Designing a minibinder against a glutathione S-transferase

The target is a glutathione S-transferase from Hyphomicrobiales, possibly just one domain of it. Its site is mostly helical, mixing nonpolar side chains with some polar and charged ones.

Target sequence: MHRKGIADSKLALGEFMRIKGSSPWLAGDALSIADLYLAPSFAYVTKTPHKDEFLALPGVKEWWSKVEALDSFKTTAP

Starting binder, 76 residues: PPPFETMVESDEDAKRHFQEPRRLPDEVLERPDPDDEEIEEAVARLAEALEAKGPPRRLRELLVQMFAGVLRMYEQ

This is the structural model for those sequences.
């Protein structure tokens, strides 16, 4: 159960980062609703023991750093 | 290719948009021990919301997959 959830989440996040490529945000140069929907889900990941294996995926740490810096995220994060 | 319509232009704009995406996982993950039926219902609600908002199909599918996966990671 838990391992399937981990595997599915890692696959999805890896694909997000592949689509993002070298852009600062998921949909390009500007923050979009894709980032806003992904961010709360990843916030819950960061509360689990598995956080580091997700952050190790290419691009994730850089993206998450930008999300964490958003004032709007800080005031609405779980 | 052009960005989809739901581009966010500022932190204040993002704050208005965060309320809904945050509320969906909170409604499930605040409960102890969500069962498969509760997870499937929450996933269906997210999929419906995303269809109404208009992101490209590929992004919608990935958002749904990530959301479902995270819910299944959470054990109460």

Structures and binding outcomes here are all predictions from modelling, not measurements. Each design is built on and compared with the template, the best binder so far. Replacements are always in the binder.

1. Q: Binder E20, in helix 1, grazes target Y37. What does E20→D do to the predicted interaction? A: It loosens it greatly, leaving no reliable pose. Aspartate keeps the charge on a shorter side chain, and so faint a contact does not explain the loss. The template stays.

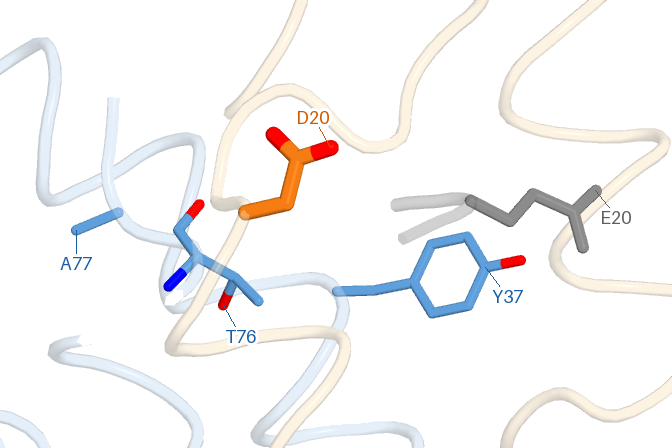
E20→D overlaid on the template's pose near target Y37, T76 and A77, with the old side chain gray, the new orange and target residues blue. These views use one predicted model apiece and draw its polar contacts as dashes; some don't hold up in repeat predictions, and the text doesn't count them.

2. Q: Binder L46 rests on target Y37, M66 on target S9, A12 and L38, and E75 brushes target H2. Does L46→E + M66→F + E75→K compromise predicted recognition? A: Yes, severely, so the template stays. Binder F66 reaches more residues, but E46 loses the tyrosine. Putting a charge at a nonpolar contact may be costly, though no replacement is isolated.

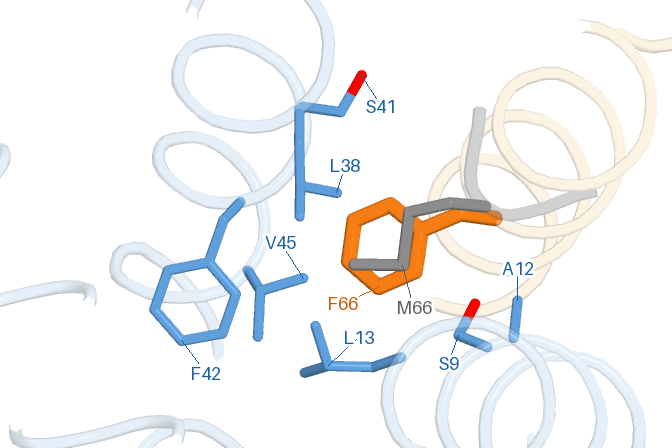
M66→F among target S9, L38 and F42.

3. Q: Binder F4 lies against target A27 and S32, A14 skims target L36, and L62 meets target A12, E15 and F16. Is predicted binding better after F4→M + A14→I + L62→V? A: No, it is far worse, with no dependable pose. Valine may be too short at 62, but any of the three could be responsible.

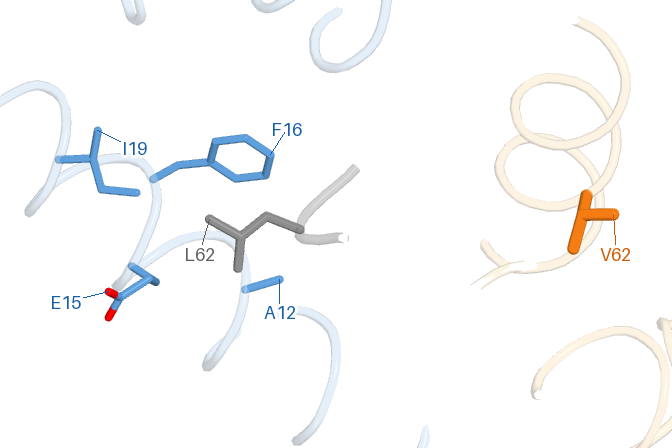
L62→V overlaid on the template's pose near target A12, E15 and F16.

4. Q: Binder F18, in helix 1, contacts target L36, A39, S72, F73 and T76. How does F18→A affect the modelled interaction? A: It loosens it drastically, and no pose is convincing. A methyl group probably cannot fill the space between these target residues. We keep the template.

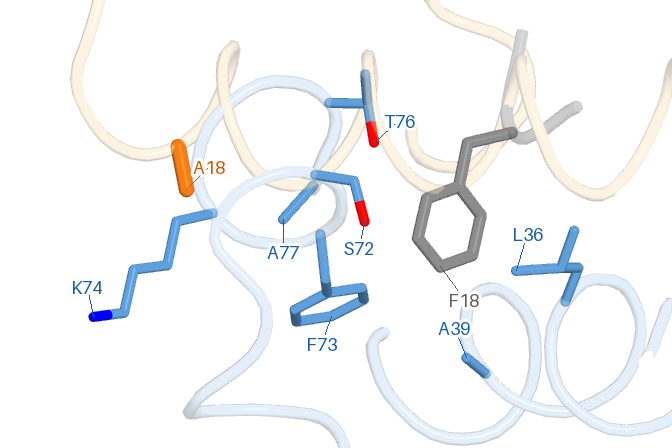
F18→A overlaid on the template's pose near target L36, F73 and T76.

5. Q: Binder L29 touches target Y44, L59 touches target F16, and R72 just reaches the target's N-terminus. Does L29→V + L59→W + R72→N compromise recognition? A: Yes, it is predicted to be far poorer. Without a trustworthy pose, we cannot separate the three effects, and the template stays.

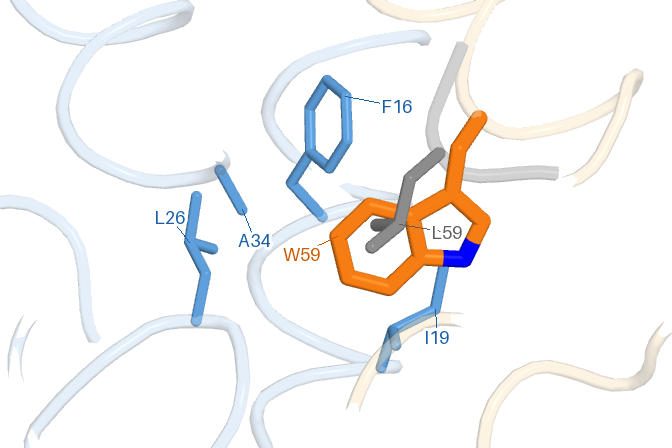
L59→W near target F16, I19, L26 and A34.

6. Q: Binder P2 has no stable contact, P21 sits on target L36 and Y37, and L59 on target F16. Is predicted binding better after P2→V + P21→A + L59→Y? A: Yes, far better, and this becomes the template. Binder Y59 spans target F16, I19, L26, A27 and A34 and hydrogen-bonds to that leucine's backbone. Binder A21 meets target Y37 and P40, while V2 grazes target A27. A ring with a polar tip plausibly suits this nonpolar patch with exposed backbone, but the credit is shared.

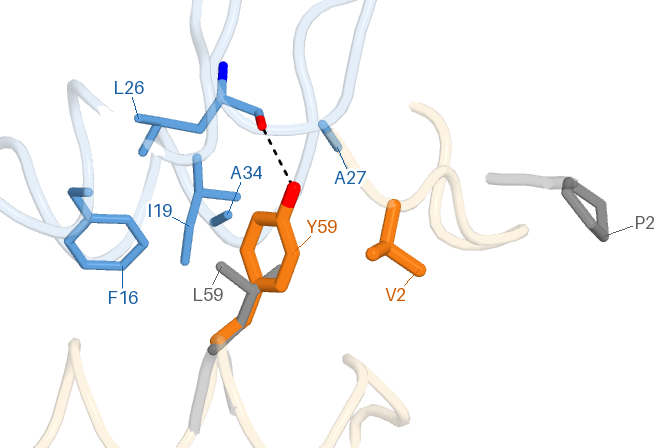
L59→Y and P2→V with target F16, I19, L26 and A27.

7. Q: Binder T6 skims target S32 and I33, while Q65 touches target A12 and hydrogen-bonds to the backbone of target D8. What does T6→S + Q65→M do to the predicted interaction? A: Nothing notable. Binder S6 remains marginal, and M65 keeps the alanine contact without the hydrogen bond, which therefore seems dispensable. The template stays.

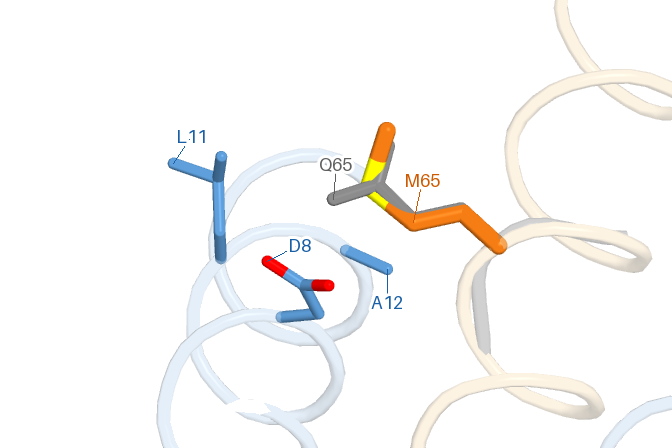
Q65→M beside target D8, L11 and A12.

8. Q: Binder P1 rests on target A27 and G28, E20 grazes target Y37, and R22 hydrogen-bonds to the backbone of target T76 and A77. Does P1→V + E20→N + R22→Y compromise predicted recognition? A: Yes, so the template stays. Binder Y22 covers more surface but loses both hydrogen bonds, and V1 has no lasting contact. Either loss, or the change at 20, could matter.

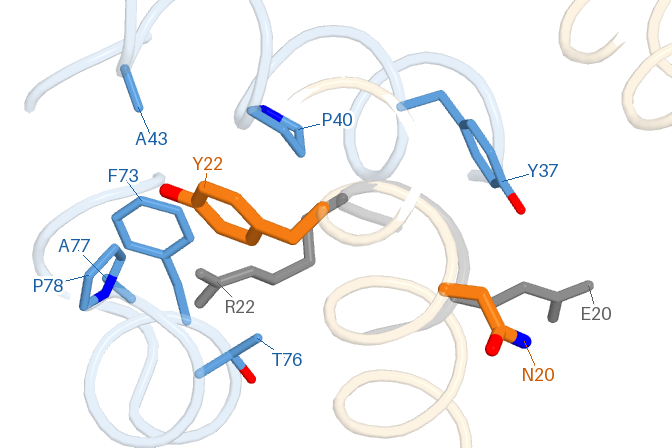
R22→Y and E20→N near target Y37, P40, F73 and T76.

9. Q: Binder M66, in helix 3, nestles among target S9, L13, L38 and F42, and the backbone of Q76 hydrogen-bonds to target H2. Is predicted binding better after M66→L + Q76→L? A: No, it is worse. Binder L66 misses target L13 and F42, and L76 loses the bond. Branched leucine may fit less well than long, flexible methionine.

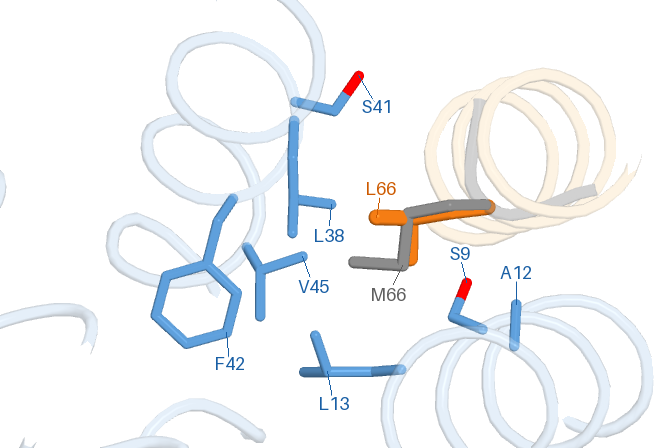
M66→L among target S9, L13, L38 and F42.

10. Q: Binder R58 forms a salt bridge with target E15, F67 brushes target S41, and Y74 lies on target Y44 and T48, hydrogen-bonding to the former's backbone. What does R58→W + F67→L + Y74→M do to the modelled interaction? A: It loosens it greatly. Binder W58 meets target I19 and M74 still touches target Y44, but the salt bridge and hydrogen bond vanish. Nonpolar contact apparently fails to compensate.

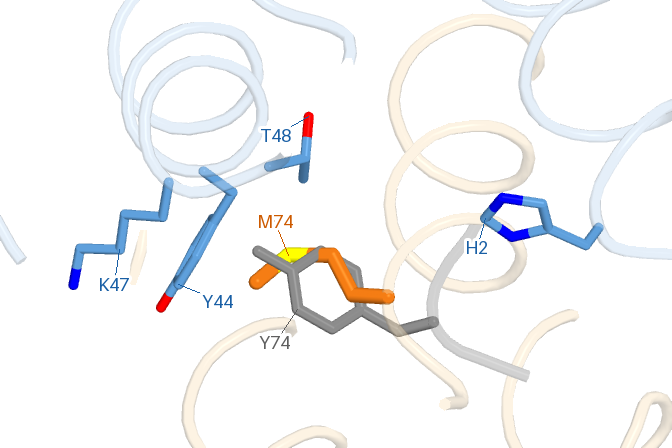
Y74→M near target Y44, K47 and T48.

11. Q: Binder P1 contacts target A27 and G28, V8 contacts target L31, S32 and L36, and R58 pairs with target E15. Does P1→W + V8→Y + R58→N compromise predicted recognition? A: Yes, and the template stays. Binder W1 finds target F16 and I19, Y8 loses target S32, and neutral N58 cannot form the salt bridge. That bridge's loss again accompanies a decline, which suggests it is useful.

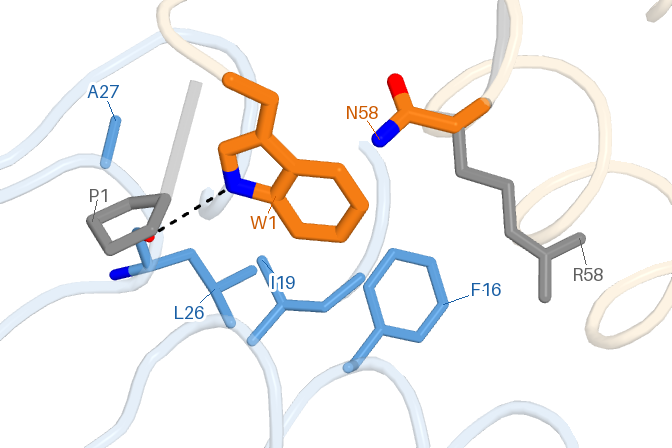
P1→W and R58→N near target F16 and I19, with the old binder overlaid on the new pose.

12. Q: Binder E20 and E75 graze target Y37 and H2 respectively, while Y59 covers the patch around target F16. Is predicted binding better after E20→D + Y59→R + E75→M? A: No, it is worse. Binder R59 retains only target F16 and A27 and loses the hydrogen bond. A charge probably suits this patch poorly, but E20→D, harmful alone earlier, clouds the comparison.

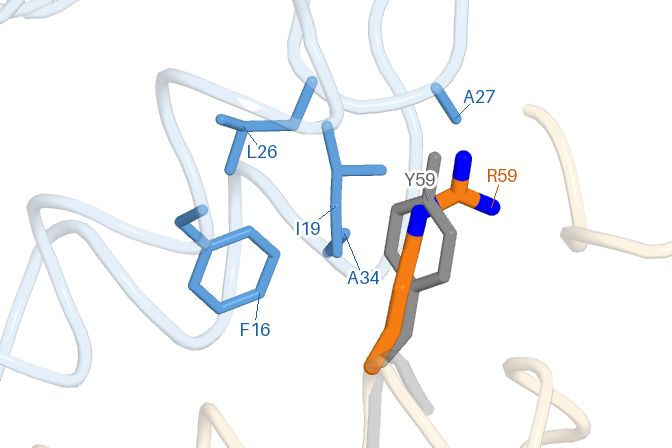
Y59→R near target F16, I19, L26 and A27.

13. Q: Binder T6, in the N-terminal loop, only brushes target S32 and I33. What does T6→L do to the predicted interaction? A: It tightens it, giving a new template. Binder L6 settles against target I33 and A34 and forms a backbone-to-backbone hydrogen bond with the isoleucine. The larger nonpolar side chain likely seats the loop as threonine and serine do not.

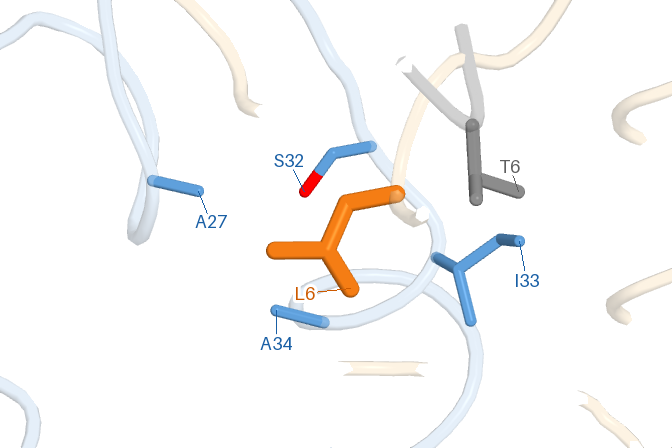
T6→L beside target S32, I33 and A34.

14. Q: Binder F18 contacts target L36, A39, F73 and T76, while R22 touches target P40, T76 and P78 and makes two hydrogen bonds to target backbone. Does F18→Q + R22→W compromise predicted recognition? A: No, recognition improves, and both replacements enter the template. Binder Q18 keeps most contacts and hydrogen-bonds to the backbone of target L36. Binder W22 adds packing against target A43, Y44, F73 and A77 and hydrogen-bonds to target T76. Glutamine seemingly has the reach alanine lacks, and tryptophan combines breadth with a bond that tyrosine does not make here. Neither is tested alone.

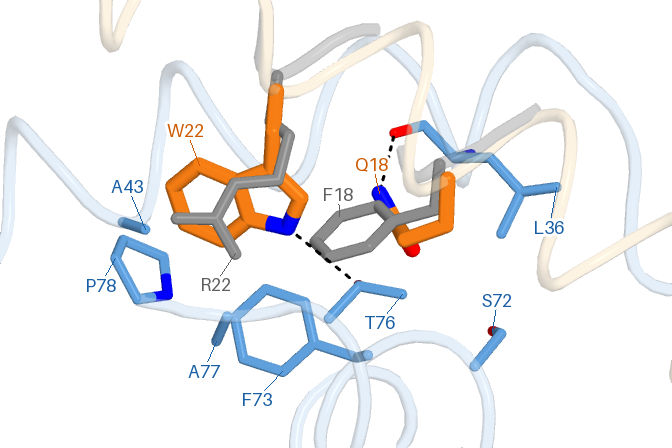
R22→W and F18→Q with target L36, A43, F73 and T76.

15. Q: Binder P1 skims target A27, K15 touches target S72, and H17 lies on target I33 and L36. Is predicted binding better after P1→S + K15→L + H17→Y? A: Not better, about the same. Binder Y17 keeps histidine's partners, while S1 and L15 make only glancing contacts. One ring seems to serve for another, and the template stays.

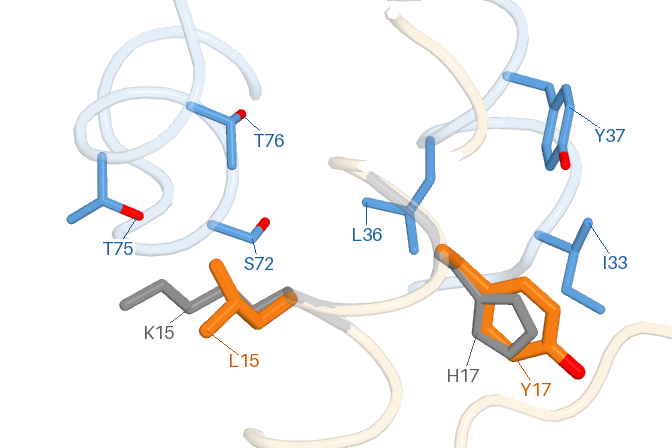
H17→Y and K15→L near target I33, L36 and S72.

16. Q: Binder P1 brushes target A27, and L24 has no persistent contact. What does P1→S + L24→M do to the modelled interaction? A: Nothing notable. The backbone of binder S1 hydrogen-bonds to target D29, and M24 grazes target Y37. These positions are probably too peripheral to matter much, so the template stays.

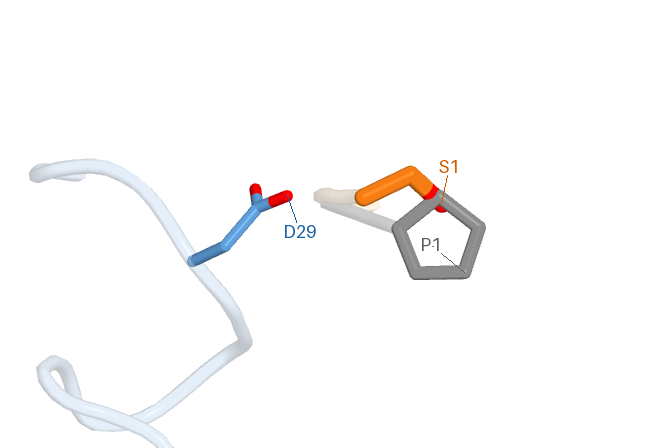
P1→S beside target D29.

The best binder is design 14, carrying P2→V + T6→L + F18→Q + P21→A + R22→W + L59→Y. It has a confidently modelled interface and is predicted to bind far better than the start.

Final sequence: PVPFELMVESDEDAKRHQQEAWRLPDEVLERPDPDDEEIEEAVARLAEALEAKGPPRRYRELLVQMFAGVLRMYEQ

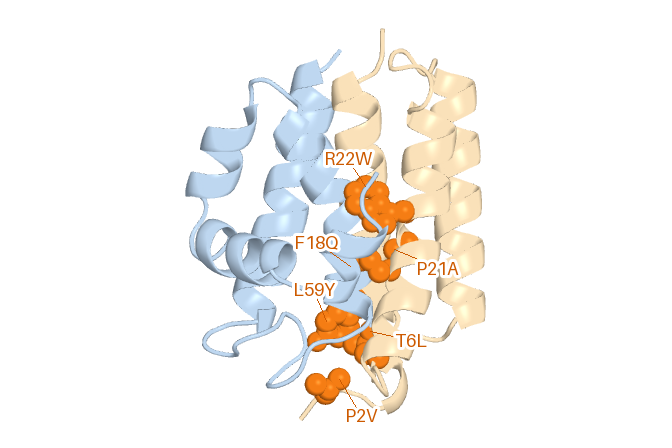
The final complex, with the target pale blue, the binder pale orange and side chains changed from the start as orange spheres.

What does this target want? The predictions favor leucine at binder position 6 against target I33 and A34. With less certain individual credit, they favor side chains that both pack and hydrogen-bond: glutamine at 18 by target L36, tryptophan at 22 by target T76, and tyrosines at 59 and 74 by target F16 and Y44. They also favor keeping binder R58 opposite target E15, and nonpolar binder L46, L62 and M66. They disfavor shortening binder E20 or cutting position 18 to alanine and, more tentatively, placing charges on nonpolar patches or trading polar bonds at 22, 58 and 74 for packing alone.